The target was a DUF4258 domain-containing protein.

Target sequence: MKKELKNEIVNILKRKVNGCIKLGIHVPNRCNQRGYTKSDLVYCLMKGEIIKISSEAFKGKNVLTIKILGVDTDNNPLLVVLGKEGIHQFKCITITPPIKEKLMA

Starting nanobody, numbered sequentially along its chain: EVQLVESGGGLVQPGRSLTLSCAASGFTFSPSRMGWYRQAPGKQRELVAAILRNYGDYADSVKGRFTISRDNAKNSIYLQMNSLRPEDTALYYCAARASTYYDNALYWGQGTQVTVSS

Here is the predicted structure of the unmutated complex.
Amino acid sequence: MKKELKNEIVNILKRKVNGCIKLGIHVPNRCNQRGYTKSDLVYCLMKGEIIKISSEAFKGKNVLTIKILGVDTDNNPLLVVLGKEGIHQFKCITITPPIKEKLMA
Amino acid sequence: EVQLVESGGGLVQPGRSLTLSCAASGFTFSPSRMGWYRQAPGKQRELVAAILRNYGDYADSVKGRFTISRDNAKNSIYLQMNSLRPEDTALYYCAARASTYYDNALYWGQGTQVTVSS
Repeated sequence: MKKELKNEIVNILKRKVNGCIKLGIHVPNRCNQRGYTKSDLVYCLMKGEIIKISSEAFKGKNVLTIKILGVDTDNNPLLVVLGKEGIHQFKCITITPPIKEKLMA
Repeated sequence: EVQLVESGGGLVQPGRSLTLSCAASGFTFSPSRMGWYRQAPGKQRELVAAILRNYGDYADSVKGRFTISRDNAKNSIYLQMNSLRPEDTALYYCAARASTYYDNALYWGQGTQVTVSS
């Protein structure tokens, strides 16, 4: 599952499949406050590792959340959380330093 | 095959310093997350320090005393342990999150004993 999801994300970013990764409602303000750019997000998604996939039932459907641990463009650790909304459809829920996540997760 | 070989353990007096080394092979070293764990008798294994690229993270109990570092040319990580205390006595393990075909499995070394005693 991790390999297939990682390949899907990378293929969206490389425009090899038709899809998107949207920013969640609070993510633009966090990027402005913390100085993260779109390039930092893309770099982390391209080079990072999926460290956790969670599945929760919501309104009769499983909702997947995907935690990706990587680095920003300055090689500082970065944690990105995506929600899977459909085939080739993701939403960035969180972009943050990995304060609560241990690096060996 | 992934191999992690620890060295540098020994018997030291409280307040002294010791450097642990871990030589790694069998995986792509530089992007891999690596760390040091320790296990004291009768206790569960605990994370001591981890490194991603050049960023180190530490357990609260060792912060300020221990430093993790990495040498990509030697495929090695190190743990510099300063101001050692008796409660640091444990078997210390090198660990790696190495990419495999299907997953980032967690791999362990055999461990090196550190004993801090008068």

All structures and binding effects here were predicted by computer, not measured in a laboratory.

## Variant 1

With R to L at position 33, G to I at 35 and D to W at 103, the binder likely ranked below the reference, the starting nanobody. In CDR1, R33 had formed a salt bridge with target E49 and hydrogen bonds to the target backbone at L103 and A105. A leucine side chain can do neither, which may explain the loss, though the variant could not be placed reliably and the other replacements may have contributed.

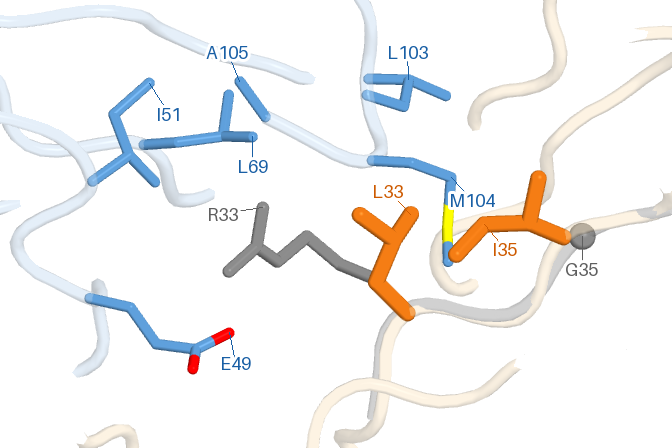
R to L at position 33 and G to I at 35 on the reference pose, with old side chains gray, new ones orange and target residues, including E49, L103 and M104, blue. Each close-up shows one of several predicted models, with close polar atoms joined by dashes; the text goes by what most predictions agree on, which may be fewer bonds.

## Variant 2

For Y to I at position 55, D to S at 57 and N to K at 104, the prediction was a loss of affinity. In CDR2, Y55 had rested against target P77 and L103, and D57 against L103, while N104 in CDR3 hydrogen-bonded to target E49. No dependable structure emerged, but the two smaller CDR2 side chains may have left target L103 less covered.

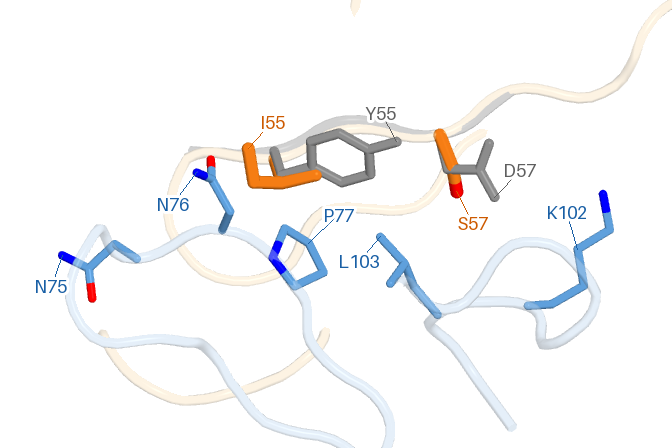
Y to I at position 55 and D to S at 57, overlaid near target P77 and L103.

## Variant 3

Replacements of R to E at position 33, D to E at 57 and A to L at 95 produced looser predicted binding. The first put a negative charge where arginine had paired with target E49. Repulsion was a plausible cause, although the new geometry was uncertain.

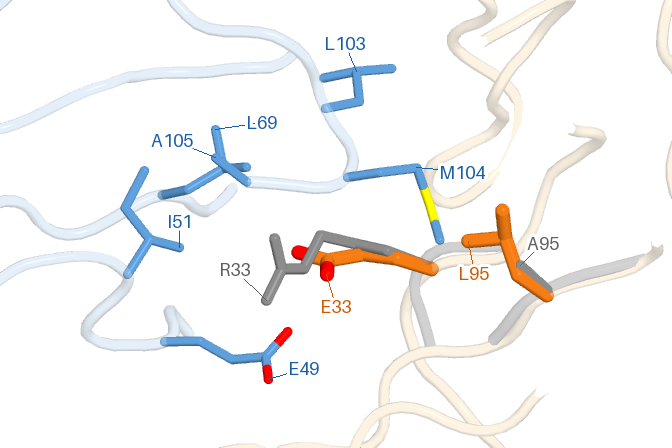
R to E at position 33 and A to L at 95, overlaid near target E49 and M104.

## Variant 4

R to N at position 33, G to V at 35 and R to S at 53 together reduced the computed affinity. Binder G35 and R53 had only grazed the target, making R33 the likelier suspect, since short, neutral asparagine cannot reproduce its salt bridge. There was no trustworthy model of the complex to confirm this.

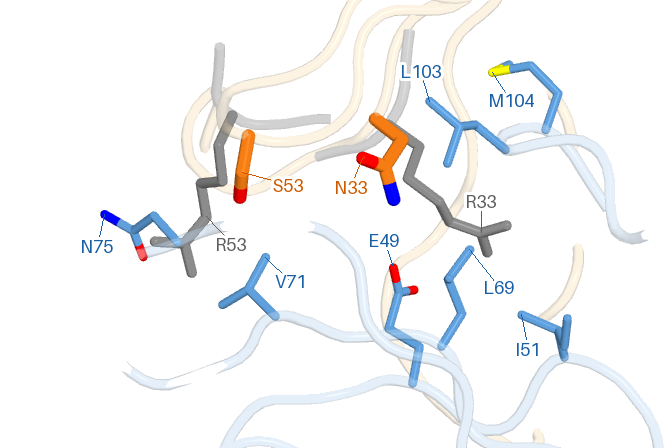
R to N at position 33 and R to S at 53, overlaid near target E49, V71 and N75.

## Variant 5

Carrying R to F at position 53 and R to M at 97, the binder was expected to bind worse than the reference. In CDR3, R97 had lain against target M104 and hydrogen-bonded to its backbone. Methionine lacks arginine's hydrogen-bond donors, but with the binder's placement unresolved, the cause stayed open.

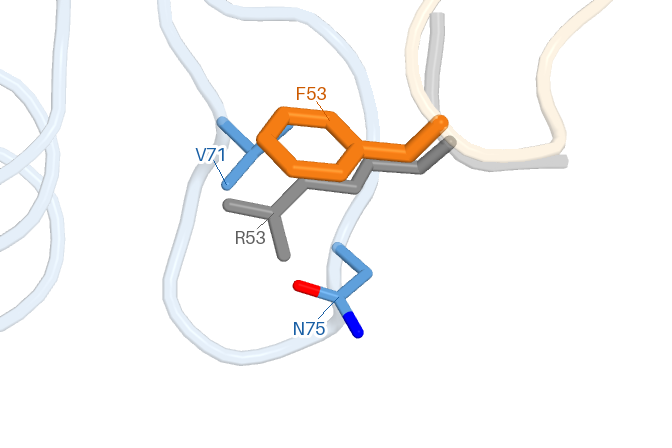
R to F at position 53, overlaid near target V71 and N75.

## Variant 6

Introduced into the reference, I to F at position 51 and N to H at 104 produced a predicted loss in binding. Binder I51 had only brushed target L103. Phenylalanine there may have crowded the nanobody's own fold, or histidine may have missed the hydrogen bond to target E49. The model was too uncertain to say.

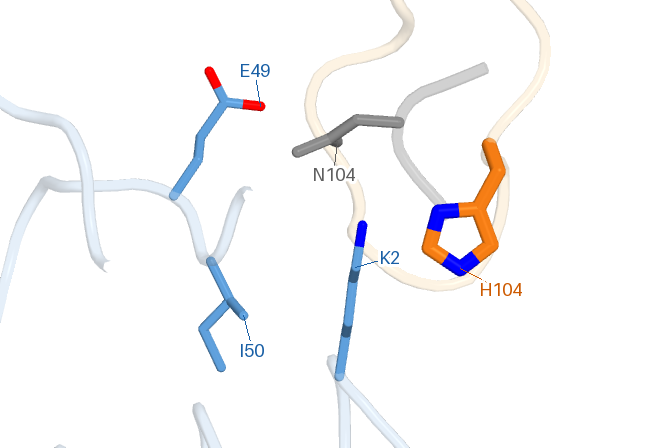
N to H at position 104, overlaid near target K2, E49 and I50.

## Variant 7

With D to I at position 57 and R to I at 97, the binder likely fell below the reference. The original residues had touched target L103 and M104, respectively. Isoleucine might seem suited to such hydrophobic partners, but its short, branched side chain cannot hydrogen-bond and perhaps fitted poorly. No clear binding arrangement was found.

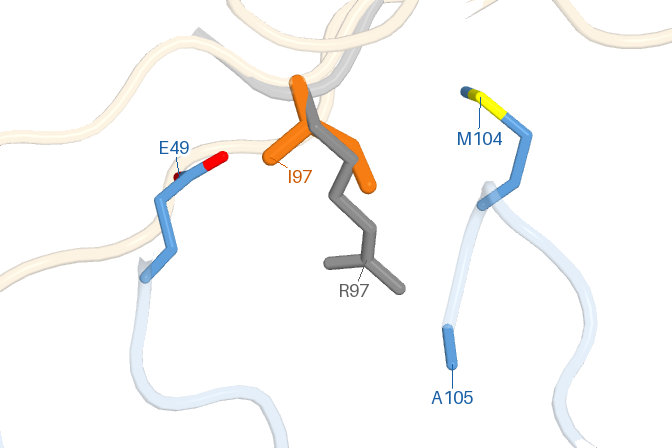
R to I at position 97, overlaid near target E49, M104 and A105.

## Variant 8

For A to V at position 50, L to V at 52 and N to D at 104, the predicted outcome was lower affinity. Binder A50 had nestled against target L103 and M104, and L52 against L69, V71 and L103. The new contacts were unknown, but enlarging one and shortening the other probably disturbed this hydrophobic fit, and aspartate may have repelled target E49.

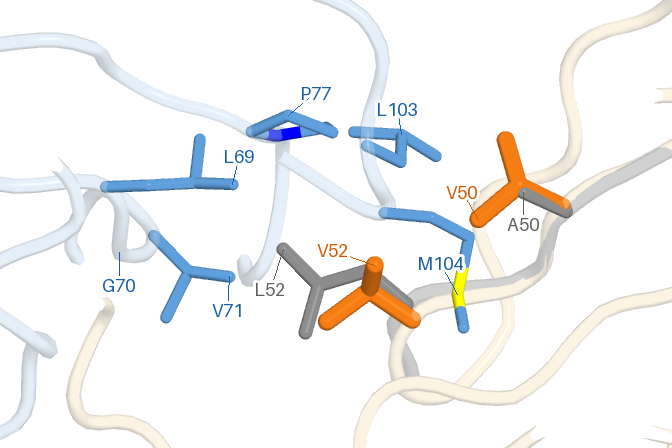
L to V at position 52 and A to V at 50, overlaid near target L69, L103 and M104.

## Variant 9

Compared with the reference, I to P at position 51 and L to V at 106 gave looser modelled binding. Both original residues had made only glancing contact and the variant's pose was unclear, so contacts did not explain the result. Proline may have distorted the strand leading into CDR2.

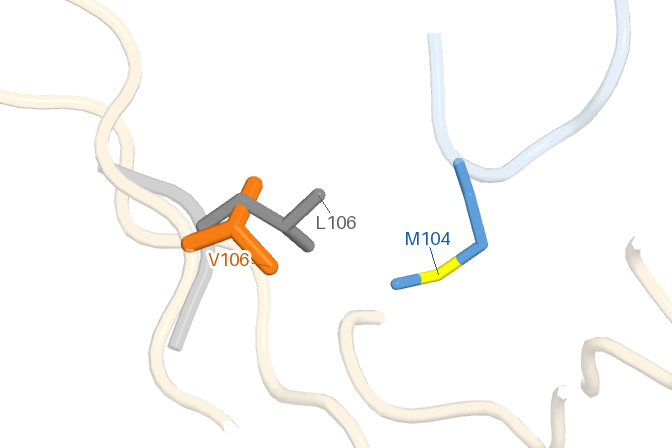
L to V at position 106, overlaid near target M104.

## Variant 10

The variant with Y to E at position 55, R to K at 97 and Y to H at 101 was predicted to reduce affinity. It put a charge where a ring had covered the nonpolar target residues P77 and L103, and lysine may not have reached the target's M104 backbone as arginine had. Both explanations rested on the old contacts alone.

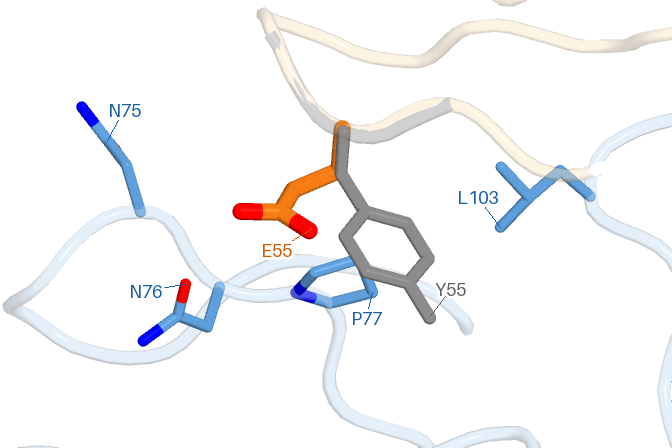
Y to E at position 55, overlaid near target P77 and L103.

## Variant 11

Carrying L to Y at position 52, R to N at 53 and N to T at 104, the binder was predicted to bind worse, leaving the starting nanobody as the reference. Tyrosine may have been too bulky for leucine's place among target L69, V71 and L103, and threonine too short to reach target E49. The variant had no reliable pose to check.

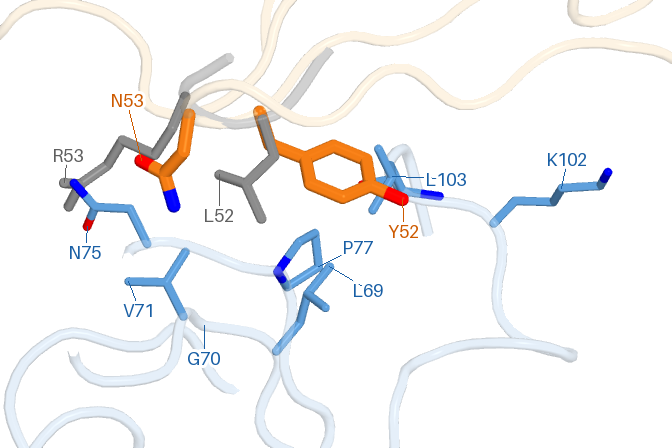
L to Y at position 52 and R to N at 53, overlaid near target L69, V71 and L103.

## Variant 12

Introduced into the reference, R to F at position 53, R to M at 97 and T to N at 100 produced a large gain in predicted binding. This variant became the reference.

Where R53 had skimmed the surface, F53 lay across target G48, E49, L69, G70 and V71. Glycines leave the backbone exposed, which can suit a flat ring. Binder T100 had made no consistent contact, but N100 leaned on target E49 and hydrogen-bonded to the backbone of target I50. Binder M97 only grazed target M104.

The whole binder also shifted. Its framework residue Y37 gained a hydrogen bond to the backbone of target A105 as R33 lost its own. R33 now sat near the like-charged target K2, and binder L52 left target V71.

Variant 5 had differed only in retaining T100, so asparagine made the difference in this background, perhaps by anchoring a pose in which F53 could settle. Whether it would have helped alone was not tested.

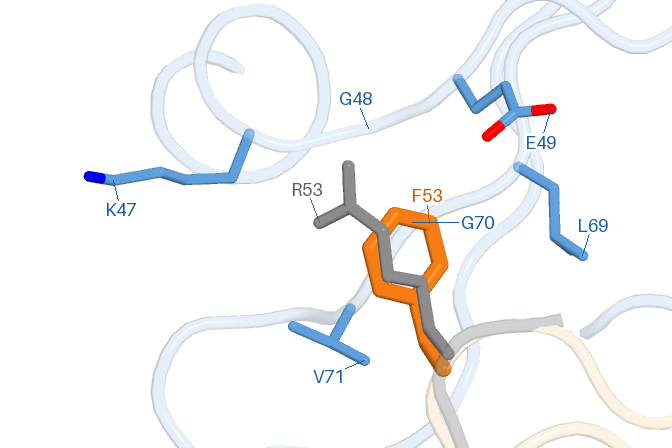
R to F at position 53, with the old binder laid onto the new pose, near target G48, E49, L69, G70 and V71.

## Variant 13

With F to R at position 53, N to T at 100 and A to P at 105, the binder likely ranked far below the new reference. The two reversions removed the ring that covered target G48 and G70 and the amide that reached toward target I50. That probably mattered, though proline could also have bent CDR3, and the complex could not be modelled with confidence.

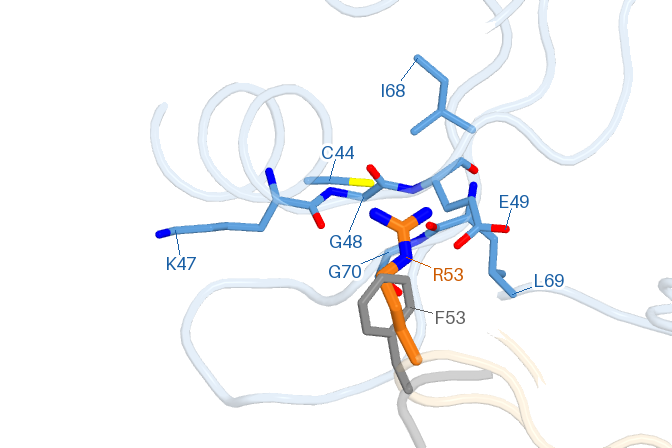
F to R at position 53, overlaid near target G48, E49, L69 and G70.

## Variant 14

For A to K at position 50, Y to F at 101 and Y to K at 102, the prediction was a large loss of affinity. Binder Y101 had lain along target K2, K3 and K6 and hydrogen-bonded to the I50 backbone, while Y102 had touched and hydrogen-bonded to K3.

No firm pose emerged, and each replacement was suspect. Phenylalanine lacks tyrosine's hydroxyl, K102 would face target lysines, and K50 would push a long, charged side chain against target L103 and M104.

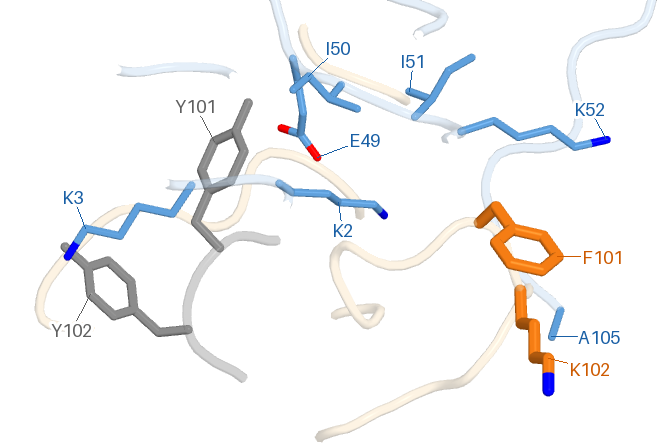
Y to F at position 101 and Y to K at 102, overlaid near target K2, K3 and I50.

## Variant 15

Replacements of N to G at position 54 and A to K at 105 produced tighter predicted binding, and both were carried into the reference. Binder N54 had hydrogen-bonded to the backbone of target N75 and rested on P77, which G54 merely brushed. Binder position 105 made no lasting contact before or after.

Elsewhere, binder M97 settled against target M104 and S99 gained a hydrogen bond to target E49, while F53 lost touch with E49. The benefit therefore seemed indirect, perhaps a loop adjustment, and could not be assigned to either replacement.

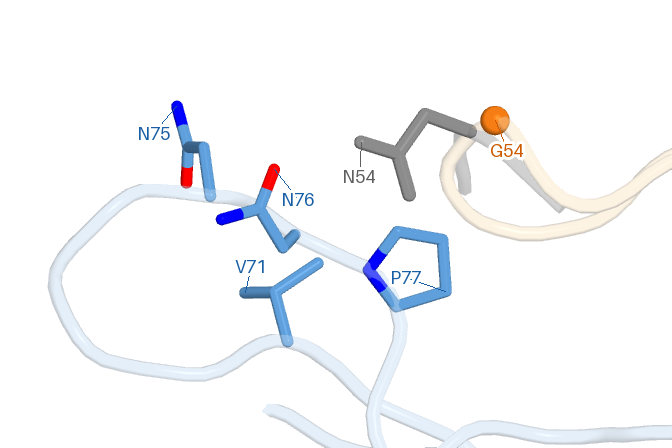
N to G at position 54, near target N75 and P77.

## Variant 16

L to Y at position 52 and Y to D at 102 together sharply reduced the computed affinity. Binder Y52 kept leucine's contacts with target L69 and L103 but traded E49 for G70. Binder Y102 had rested on target K2 and K3, whereas D102 found no stable partner despite its complementary charge, suggesting that the ring's broad surface mattered.

Binder R33 regained its salt bridge with target E49 and moved clear of K2, but it lost contact with target I51, and F53 slipped off target G48. Either replacement could have driven the loss, and neither was kept.

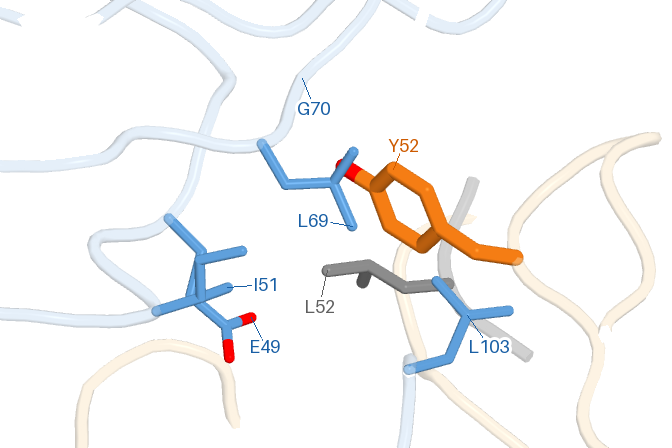
L to Y at position 52, near target E49, L69, G70 and L103.

## What the predictions favored

The best design was variant 15, predicted to bind far better than the start, with moderate confidence in its interface. It carried F53, G54, M97, N100 and K105.

Final sequence: EVQLVESGGGLVQPGRSLTLSCAASGFTFSPSRMGWYRQAPGKQRELVAAILFGYGDYADSVKGRFTISRDNAKNSIYLQMNSLRPEDTALYYCAAMASNYYDNKLYWGQGTQVTVSS

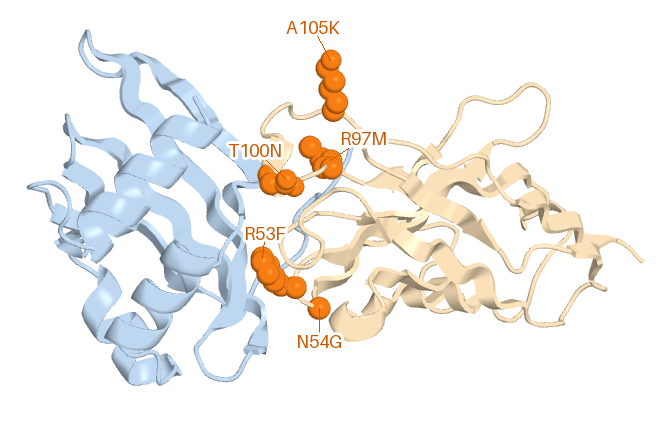
The final complex, with the target pale blue, the binder pale orange and side chains that differ from the start as orange spheres.

The predictions favored a close hydrophobic fit around target L69, L103 and M104, supplied by a small A50, aliphatic L47, L52, M97 and L106, and aromatic Y55. They also favored rings at binder position 53, over the target's glycines, and at 102, against its lysines. Hydrogen bonds to the target backbone came from binder R33, Y37, Y55 and D57, while S99 bonded to target E49. Asparagine at binder position 100, alongside F53 and M97, had the clearest individual support, although it was not among the final design's main contacts.

Because replacements always came in groups, the warnings were less certain. The predictions disfavored variants that removed binder R33 or N104, enlarged A50, resized L52, introduced proline at 51 or 105, or exchanged Y55 or Y102 for a charged residue.